The target is a Leptospira protein containing an Activator of Hsp90 ATPase homologue 1/2-like C-terminal domain, and the sequence may cover just that domain.

Target sequence: MKTAEYKLQISKFIKAKREKVFEAWVKPEIMKKWGCPKELKIGEIQMDFKVGGKFRTSMLGNGDVYIARGIYQEIILNEKLVFTHGWEGPDQGNTLVTVIFKDKNEGTEVILTHERLPNESSMEGHKEGWISTLDNLELQFS

The binder is an antibody Fv, numbered sequentially along each chain.

Starting design: VH: EVQLQQSGPELVKPGASVKISCKASGYTFTDYLINWMKQSPEKSLEWIGEIFPGLEDTTDNQKFKAKATLTVDKSSSTAYMQLKSLTSEDSAVYYCARLQGGYWGQGTSVTVSS VL: DIVLTQSPASLAVSLGQRATISCRASESPSLFGRDLFQWYQQKPGQPPKVLIYAATNLQSGVPARFSGSGSGTDFSLNIHPVEEDDIAMYFCQQLMGGSMTFGGGTKLEIK

Backbone model:
């Protein structure tokens, strides 16, 4: 029997040019304003923005500190980011996120794909988290 | 061993302020959130807010935003909650907690009497 | 705010029998696929003690006769077999999103 690999894809239209939207994923001082679900706050961001570079982001709330980390796999300026993604702690993961930035009308369509998720509950939970996070990104340009 | 030790009982008059302390030990104080809860005489628990000592950043329950102020002293690993403009409705037991791991202080009774 | 409706308000159970306490959330308190939901026991003059975290996980040092079940919006605490030491108040809590809330409590008595 074939084991299914879980993945999600979401998109968000941002009424801003690709270069500005992409910049929000590169600069820690901008990412602190949007880079987690609405329920949480960004604590610390460590980021070496290059292929092979590591990132580590803490998110504060719910009586807990959540730490996401990964390694950049591909960077195409203003067009594409690919990075591994996982959580520090006992529920570690090594999943993959791809973010595509496309011109659309007078703005940018951000297409996010998150794959190698271990089960449906993880996929649904990460989908909800990314939707909330990308809503915050859109608000930075409203 | 993780411990949260709170300051002792307070008996105060209406309109006064009190400052409750919560001394943490047994872990790295700046790495974990500290939460504050109120338990009224009818036994309801209410969340007041939380503070991240590492950044001194707070998230407050809007109901308590004008009533409670959360602070820390990193050098003594102590969290504080100040309650102001006290009324009889503020009479309760107040708890600090490191909810990650389930550690609660022993509680601080505040009695406001005229 | 997510409203937690806990029932019953009081419960009398014979020694050795099963006690079941329910808690319903007005919306699912989950993040990243985890239920942000806990059960507490509180005895007079003492702080709350965590029994169950993440809806179903037994806290270290808590007897195995306590168990948590449910997901989404419907959660239950089970105590089986009930012992005299279990006479206490029990609360549910959700930890979602900057406004944690608690259930109204259940008083457990031995009949």
């Amino acid at each position: 029997m074939k084991t299914a690999e879980y993945k999600l894809q979401i998109s968000k239209f941002i009424k801003a040019k690709r270069e500005k939207v992409f910049e929000a994923w590169v600069k820690p001082e901008i990412m602190k304003k949007w880079g987690c679900p609405k329920e949480l706050k960004i604590g610390e961001i460590q980021m070496d923005f290059k292929v092979g570079g590591k990132f580590r982001t803490s998110m504060l709330g719910n009586g807990d500190v959540y730490i996401a980390r990964g390694i950049y796999q591909e960077i195409i300026l203003n067009e594409k980011l690919v990075f591994t993604h996982g959580w520090e702690g006992p529920d570690q993961g090594n999943t993959l996120v791809t973010v595509i930035f496309k011109d659309k009308n007078e703005g940018t369509e951000v297409i996010l794909t998150h794959e190698r998720l271990p089960n449906e509950s993880s996929m649904e939970g990460h989908k909800e988290g990314w939707i909330s996070t990308l809503d915050n990104l859109e608000l930075q340009f409203s | 061993e993780v411990q949260l030790q709170q300051s002792g009982p307070e008996l105060v008059k209406p309109g006064a302020s009190v400052k409750i302390s919560c001394k943490a030990s047994g872990y790295t104080f700046t790495d974990y959130l500290i939460n504050w809860m109120k338990q009224s005489p009818e036994k309801s628990l209410e969340w007041i807010g939380e503070i991240f000592p590492g950044l001194e950043d707070t998230t407050d329950n809007q109901k308590f935003k004008a009533k409670a102020t959360l602070t820390v002293d990193k050098s003594s690993s102590t969290a504080y909650m100040q309650l102001k403009s006290l009324t009889s409705e503020d009479s309760a037991v107040y708890y600090c907690a490191r909810l990650q791991g389930g550690y609660w202080g022993q509680g601080t009774s505040v009695t406001v009497s005229s | 705010d997510i409203v937690l409706t806990q029932s019953p308000a009081s419960l009398a159970v014979s020694l050795g029998q099963r006690a079941t306490i329910s808690c319903r959330a007005s919306e699912s308190p989950s993040l990243f696929g985890r239920d942000l939901f806990q059960w507490y026991q509180q005895k007079p003059g003492q702080p709350p003690k965590v029994l169950i975290y993440a809806a179903t996980n037994l806290q270290s040092g808590v007897p195995a006769r306590f168990s948590g079940s449910g997901s989404g919006t419907d959660f239950s605490l089970n105590i089986h077999p009930v012992e005299e030491d279990d006479i206490a108040m029990y609360f549910c809590q959700q930890l979602m999103g900057g406004s944690m809330t608690f259930g109204g409590g259940t008083k457990l008595e031995i009949k």

The site centres on two stretches of target strand and loop, Pro37 to Gly43 and Leu60 to Tyr66. The heavy chain lies against Lys41 and much of the second stretch, while the light chain meets Glu39, Leu40 and Asn62 and reaches toward Ser121. All structures and binding effects here are computed, not measured.

## Heavy-chain Leu33

With phenylalanine in place of heavy-chain Leu33, the binder is predicted to underperform the running best, the starting design. Leucine in this CDR-H1 position rests on target Gly61, Gly63, Asp64 and Val65. The ring trades Val65 for Leu60, and heavy-chain Thr59 loses its hydrogen bond to target Lys41. The extra bulk may unsettle neighbouring contacts.

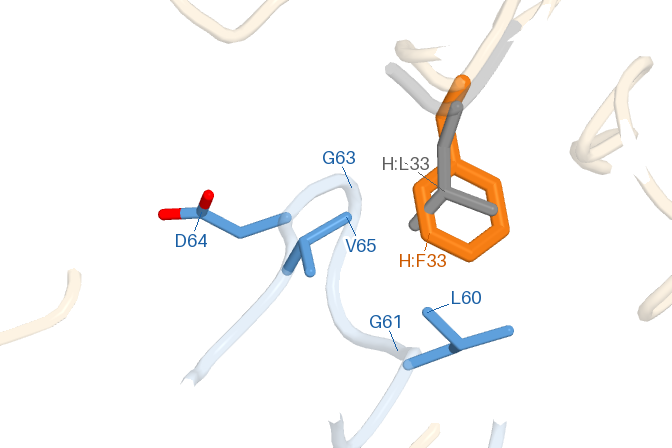
Phenylalanine (orange) in place of heavy-chain Leu33 (gray), with target Leu60, Gly61 and Gly63 to Val65 (blue). In every panel, a dashed line is a polar contact in that particular model; the text goes by what most predictions agree on, which may be fewer bonds.

## Light-chain Met96

Phenylalanine in place of light-chain Met96 models as on par with the running best. Both side chains lie against target Glu39 from CDR-L3. Neither can pair with its charge, which may be why they are interchangeable. Methionine stays.

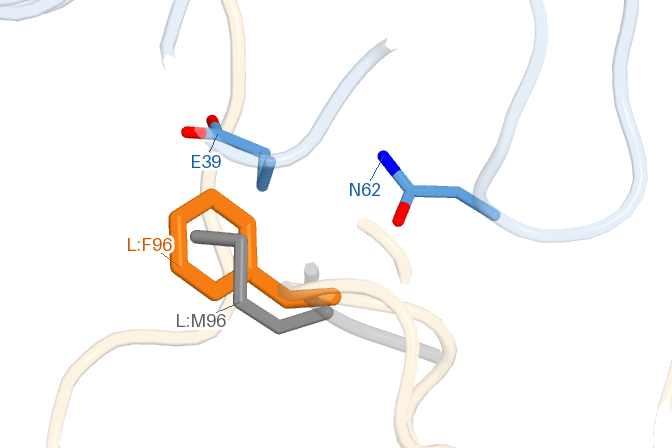
Phenylalanine in place of light-chain Met96, near target Glu39 and Asn62.

## Light-chain Leu95

Flagging aspartate in place of light-chain Leu95: predicted to be far looser than the running best. Leucine in CDR-L3 sits against target Asn62, whereas the mutant yields no reliable pose. Exchanging a hydrophobic support for a short, charged group is a plausible cause.

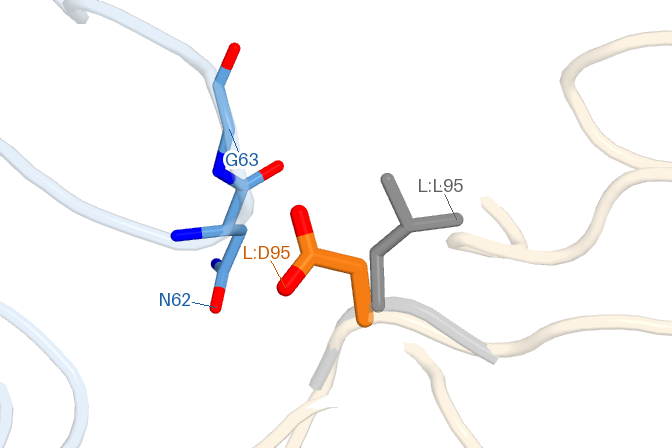
Aspartate in place of light-chain Leu95, laid onto the earlier pose beside target Asn62 and Gly63.

## Heavy-chain Gln100

With glutamate in place of heavy-chain Gln100, the binder is expected to match the running best. This CDR-H3 residue still touches target Asp64 but loses its backbone hydrogen bond to target Gly63. Neither that loss nor the pairing of two acids has an evident cost. The swap is not kept.

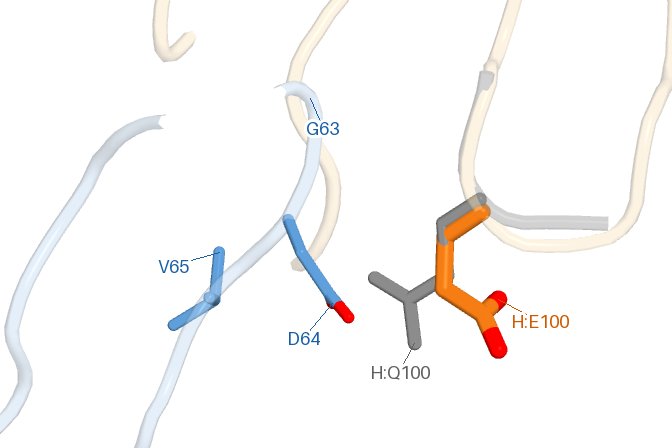
Glutamate in place of heavy-chain Gln100, with target Gly63, Asp64 and Val65.

## Light-chain Gly33

For leucine in place of light-chain Gly33, the computed result is a binder far looser than the running best. Glycine's backbone in CDR-L1 hydrogen-bonds to target Ser121, and the mutant cannot be placed with confidence. The loop may depend on a backbone shape that glycine adopts easily.

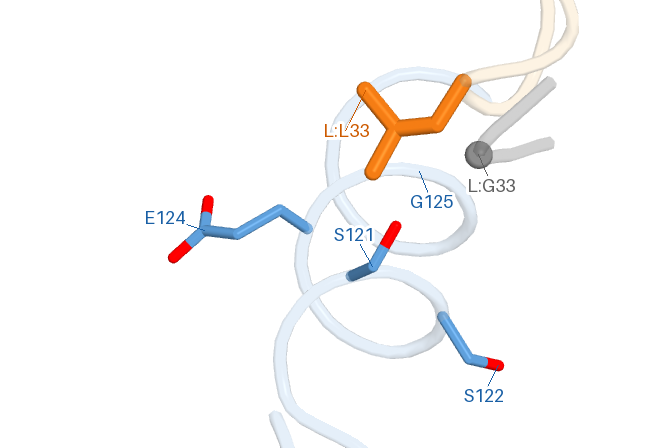
Leucine in place of light-chain Gly33, near target Ser121, Ser122, Glu124 and Gly125.

## Heavy-chain Leu55

Flagging arginine in place of heavy-chain Leu55: probably looser than the running best, by prediction. Leucine in CDR-H2 covers target Gly43, while arginine hydrogen-bonds to the backbone of target Ile42. Meanwhile heavy-chain Asp57 loses its salt bridge to target Lys41, and heavy-chain Phe52 leaves target Val65. The new bond apparently does not repay those losses.

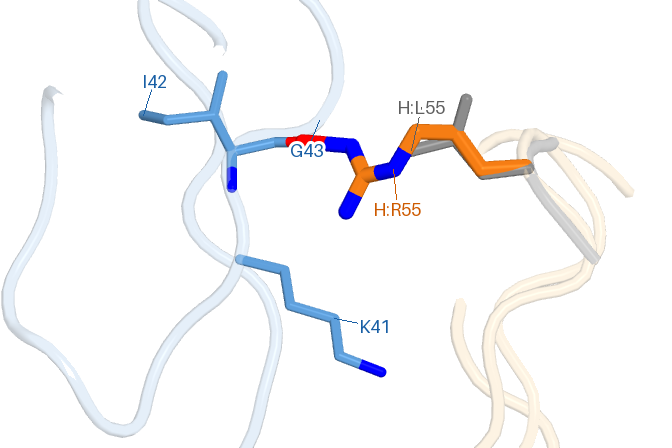
Arginine in place of heavy-chain Leu55, with the old binder laid onto the new pose beside target Lys41, Ile42 and Gly43.

## Light-chain Gly33 again

With tyrosine in place of light-chain Gly33, the binder is modelled as underperforming the running best. The ring meets target Glu124, but the backbone bond to target Ser121 goes, and light-chain Phe32 trades target Tyr66 for Gly129. Tyrosine costs less than the smaller leucine, so size alone is no explanation. Both results fit a loop that prefers glycine.

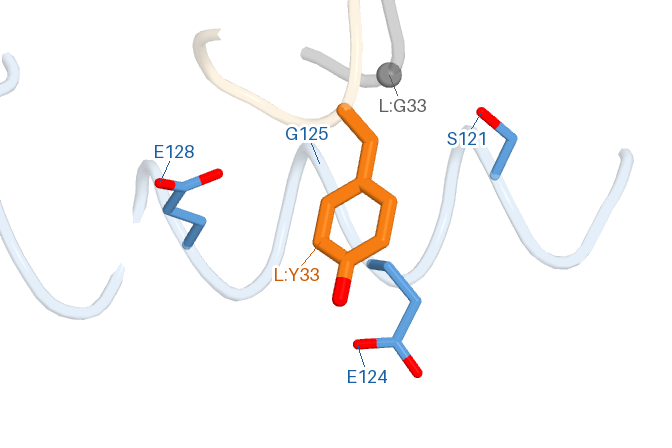
Tyrosine in place of light-chain Gly33, with target Ser121, Glu124, Gly125 and Glu128.

## Heavy-chain Asn35

Phenylalanine in place of heavy-chain Asn35 computes as far looser than the running best. Asparagine in CDR-H1 only grazes target Gly63, and the mutant has no dependable pose. This position typically faces the junction of the two antibody chains, where a ring could crowd the surrounding loops.

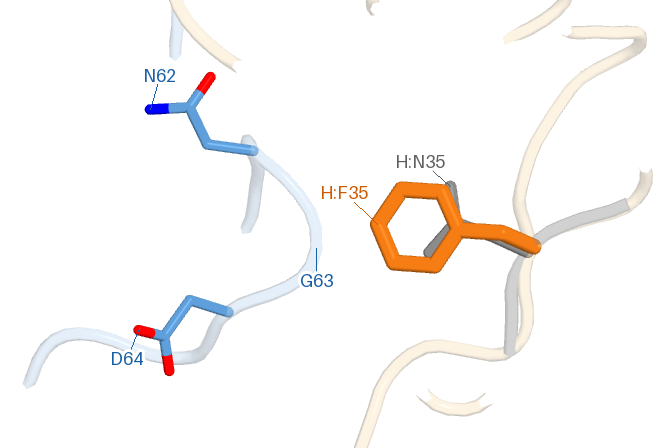
Phenylalanine in place of heavy-chain Asn35, laid onto the earlier pose near target Asn62, Gly63 and Asp64.

## Heavy-chain Gln100 again

Flagging lysine in place of heavy-chain Gln100: predicted to be tighter than the running best. Lysine keeps the contact with target Asp64 and adds a salt bridge to it, which neither glutamine nor glutamate can offer. That pairing probably drives the gain, even though this residue and heavy-chain Glu50 both lose hydrogen bonds to target Gly63. Light-chain Phe32 also shifts from target Tyr66 and Trp87 to Gly129. This mutant becomes the running best.

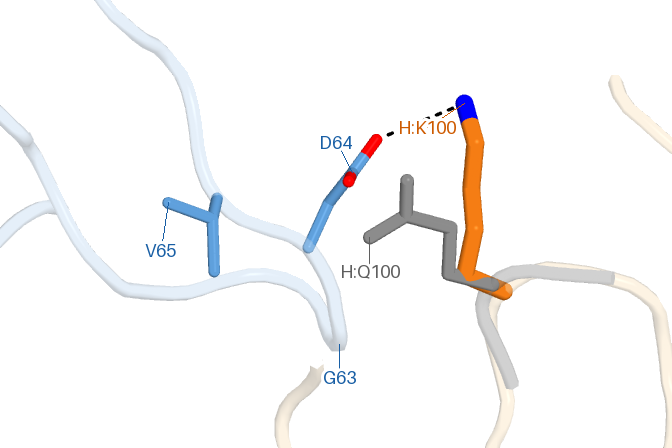
Lysine in place of heavy-chain Gln100, with target Gly63, Asp64 and Val65.

## Heavy-chain Thr58

With isoleucine in place of heavy-chain Thr58, the binder is predicted to match the running best, which now carries Lys100. Either residue hydrogen-bonds to target Lys41 through its backbone, so the side chain at this CDR-H2 position seems to matter little. Threonine stays.

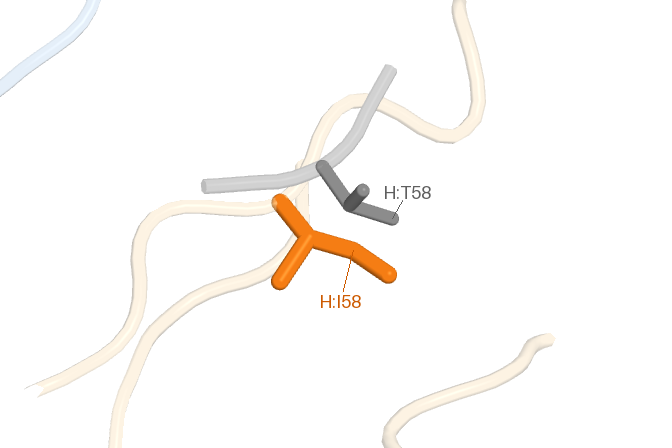
Isoleucine in place of heavy-chain Thr58, with no target residue close enough to be drawn.

## Light-chain Leu31

For tyrosine in place of light-chain Leu31, the model gives a binder far looser than the running best. Leucine in CDR-L1 lies against target Glu39 and Leu40. Tyrosine keeps Leu40 and exchanges Glu39 for Tyr66, while light-chain Phe32 picks up target Trp87 and His126. These contacts do not explain so large a drop.

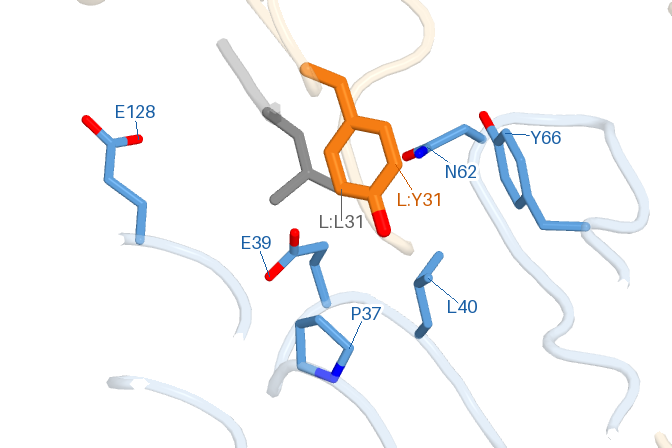
Tyrosine in place of light-chain Leu31, with target Pro37, Glu39, Leu40, Asn62, Tyr66 and Glu128.

## Light-chain Gly98

Flagging arginine in place of light-chain Gly98: expected to be far tighter than the running best. Glycine in CDR-L3 hardly reaches target Glu39, whereas arginine lies along target Leu40 and Lys41. Light-chain Gly97 gains a backbone-to-backbone hydrogen bond with target Asn62, though light-chain Met100 loses touch with that residue. Arginine forms no salt bridge, so the gain plausibly comes from filling open space and seating the loop better. The swap joins heavy-chain Lys100 in the new running best.

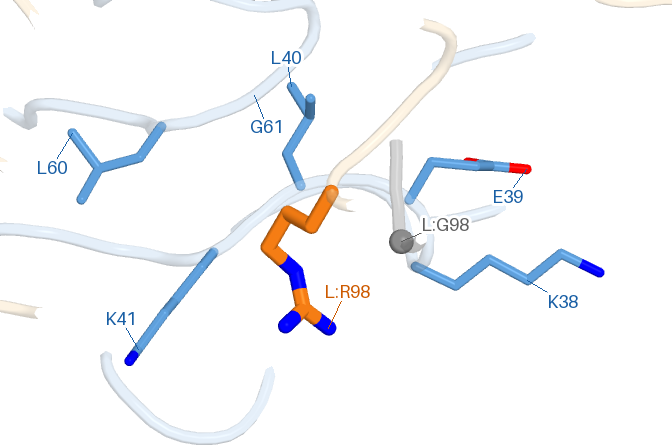
Arginine in place of light-chain Gly98, with target Lys38 to Lys41, Leu60 and Gly61.

## Light-chain Arg98

With tyrosine in place of light-chain Arg98, the binder is computed to underperform the running best. Tyrosine also covers target Leu40 and Lys41 and adds Glu39, and heavy-chain Thr59 hydrogen-bonds to Lys41. The contacts alone leave the decline unexplained. Arginine's flexibility, or its positive charge near acidic Glu39, may suit the spot better.

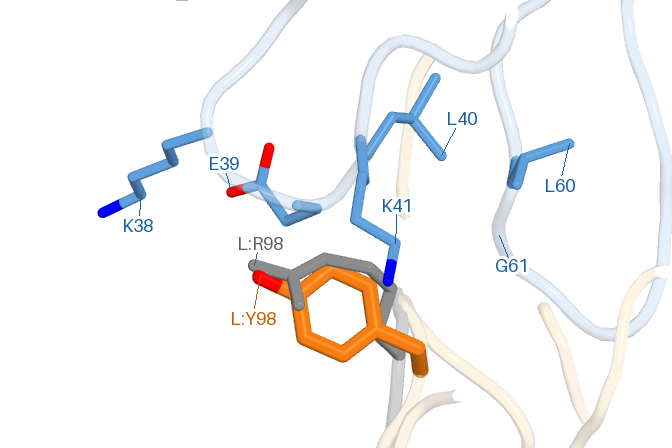
Tyrosine in place of light-chain Arg98, with target Lys38 to Lys41, Leu60 and Gly61.

## Heavy-chain Leu99

Tyrosine in place of heavy-chain Leu99 models as looser than the running best. In CDR-H3, leucine now only brushes target Gly63, and tyrosine presses against it. However, light-chain Arg98 comes off target Leu40 and Lys41, and light-chain Gly97 loses its bond to the backbone of target Asn62. The ring seems to buy local contact at the expense of CDR-L3.

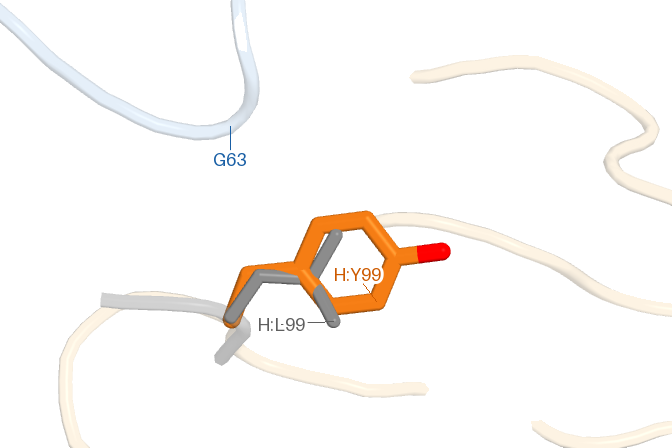
Tyrosine in place of heavy-chain Leu99, beside target Gly63.

## Light-chain Leu95 again

Flagging glycine in place of light-chain Leu95: predicted to be far looser than the running best. Contact with target Asn62 nearly vanishes, and light-chain Phe32 loses both its backbone hydrogen bond to target Glu128 and its contact with Gly129. Since aspartate also fares badly here, the position seems to need leucine's hydrophobic bulk.

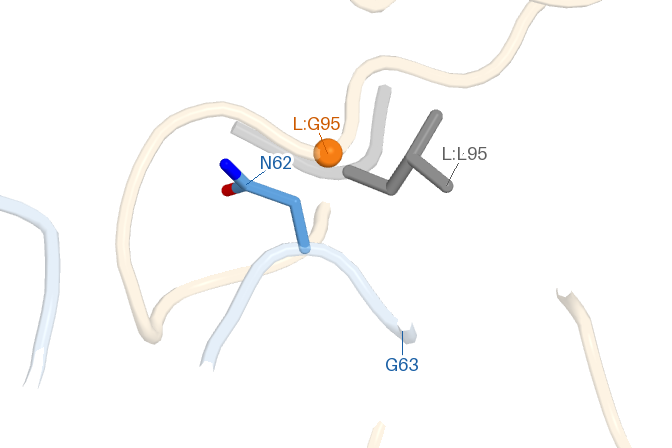
Glycine in place of light-chain Leu95, with target Asn62 and Gly63.

## The overall best

The best design carries two swaps, lysine in place of heavy-chain Gln100 and arginine in place of light-chain Gly98. It is predicted to bind far better than the start, with a confidently modelled interface.

Final design: VH: EVQLQQSGPELVKPGASVKISCKASGYTFTDYLINWMKQSPEKSLEWIGEIFPGLEDTTDNQKFKAKATLTVDKSSSTAYMQLKSLTSEDSAVYYCARLKGGYWGQGTSVTVSS VL: DIVLTQSPASLAVSLGQRATISCRASESPSLFGRDLFQWYQQKPGQPPKVLIYAATNLQSGVPARFSGSGSGTDFSLNIHPVEEDDIAMYFCQQLMGRSMTFGGGTKLEIK

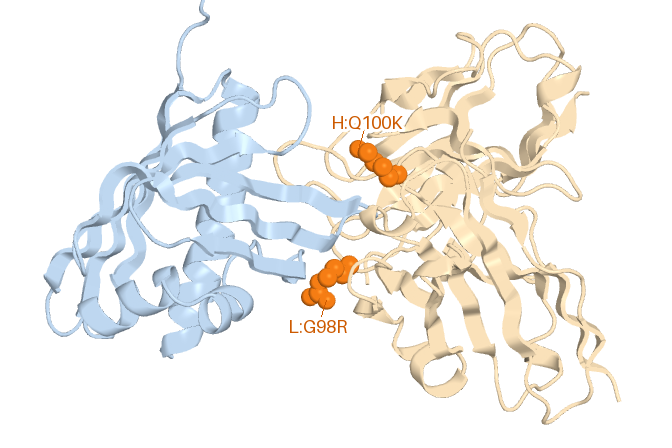
The whole final complex, with the target pale blue, the binder pale orange and the side chains that differ from the start as orange spheres.

## What this target wants

The predictions favor a positive side chain at heavy-chain 100, paired with target Asp64, and a long, flexible arginine at light-chain 98, along target Leu40 and Lys41. They also favor holding target Asn62 with leucine at light-chain 95 and the backbone of light-chain Gly97.

Around these, the best model keeps heavy-chain Asp57 salt-bridged to target Lys41, heavy-chain Phe52 on target Leu60 and Val65, and light-chain Phe32 between target Pro37, Leu40 and the helix bearing Gly125 and Gly129. None of these three is itself swapped. Leucine is preferred over the alternatives tried at heavy-chain 33, 55 and 99 and light-chain 31, and glycine at light-chain 33. Heavy-chain 58 and light-chain 96 each tolerate the one hydrophobic replacement tried.

The predictions argue against aromatic rings at heavy-chain 33, 35 and 99 and light-chain 31, 33 and 98, and against shrinking light-chain Leu95 or making it acidic. They also caution against a new contact that displaces existing ones at target Lys41 or Asn62.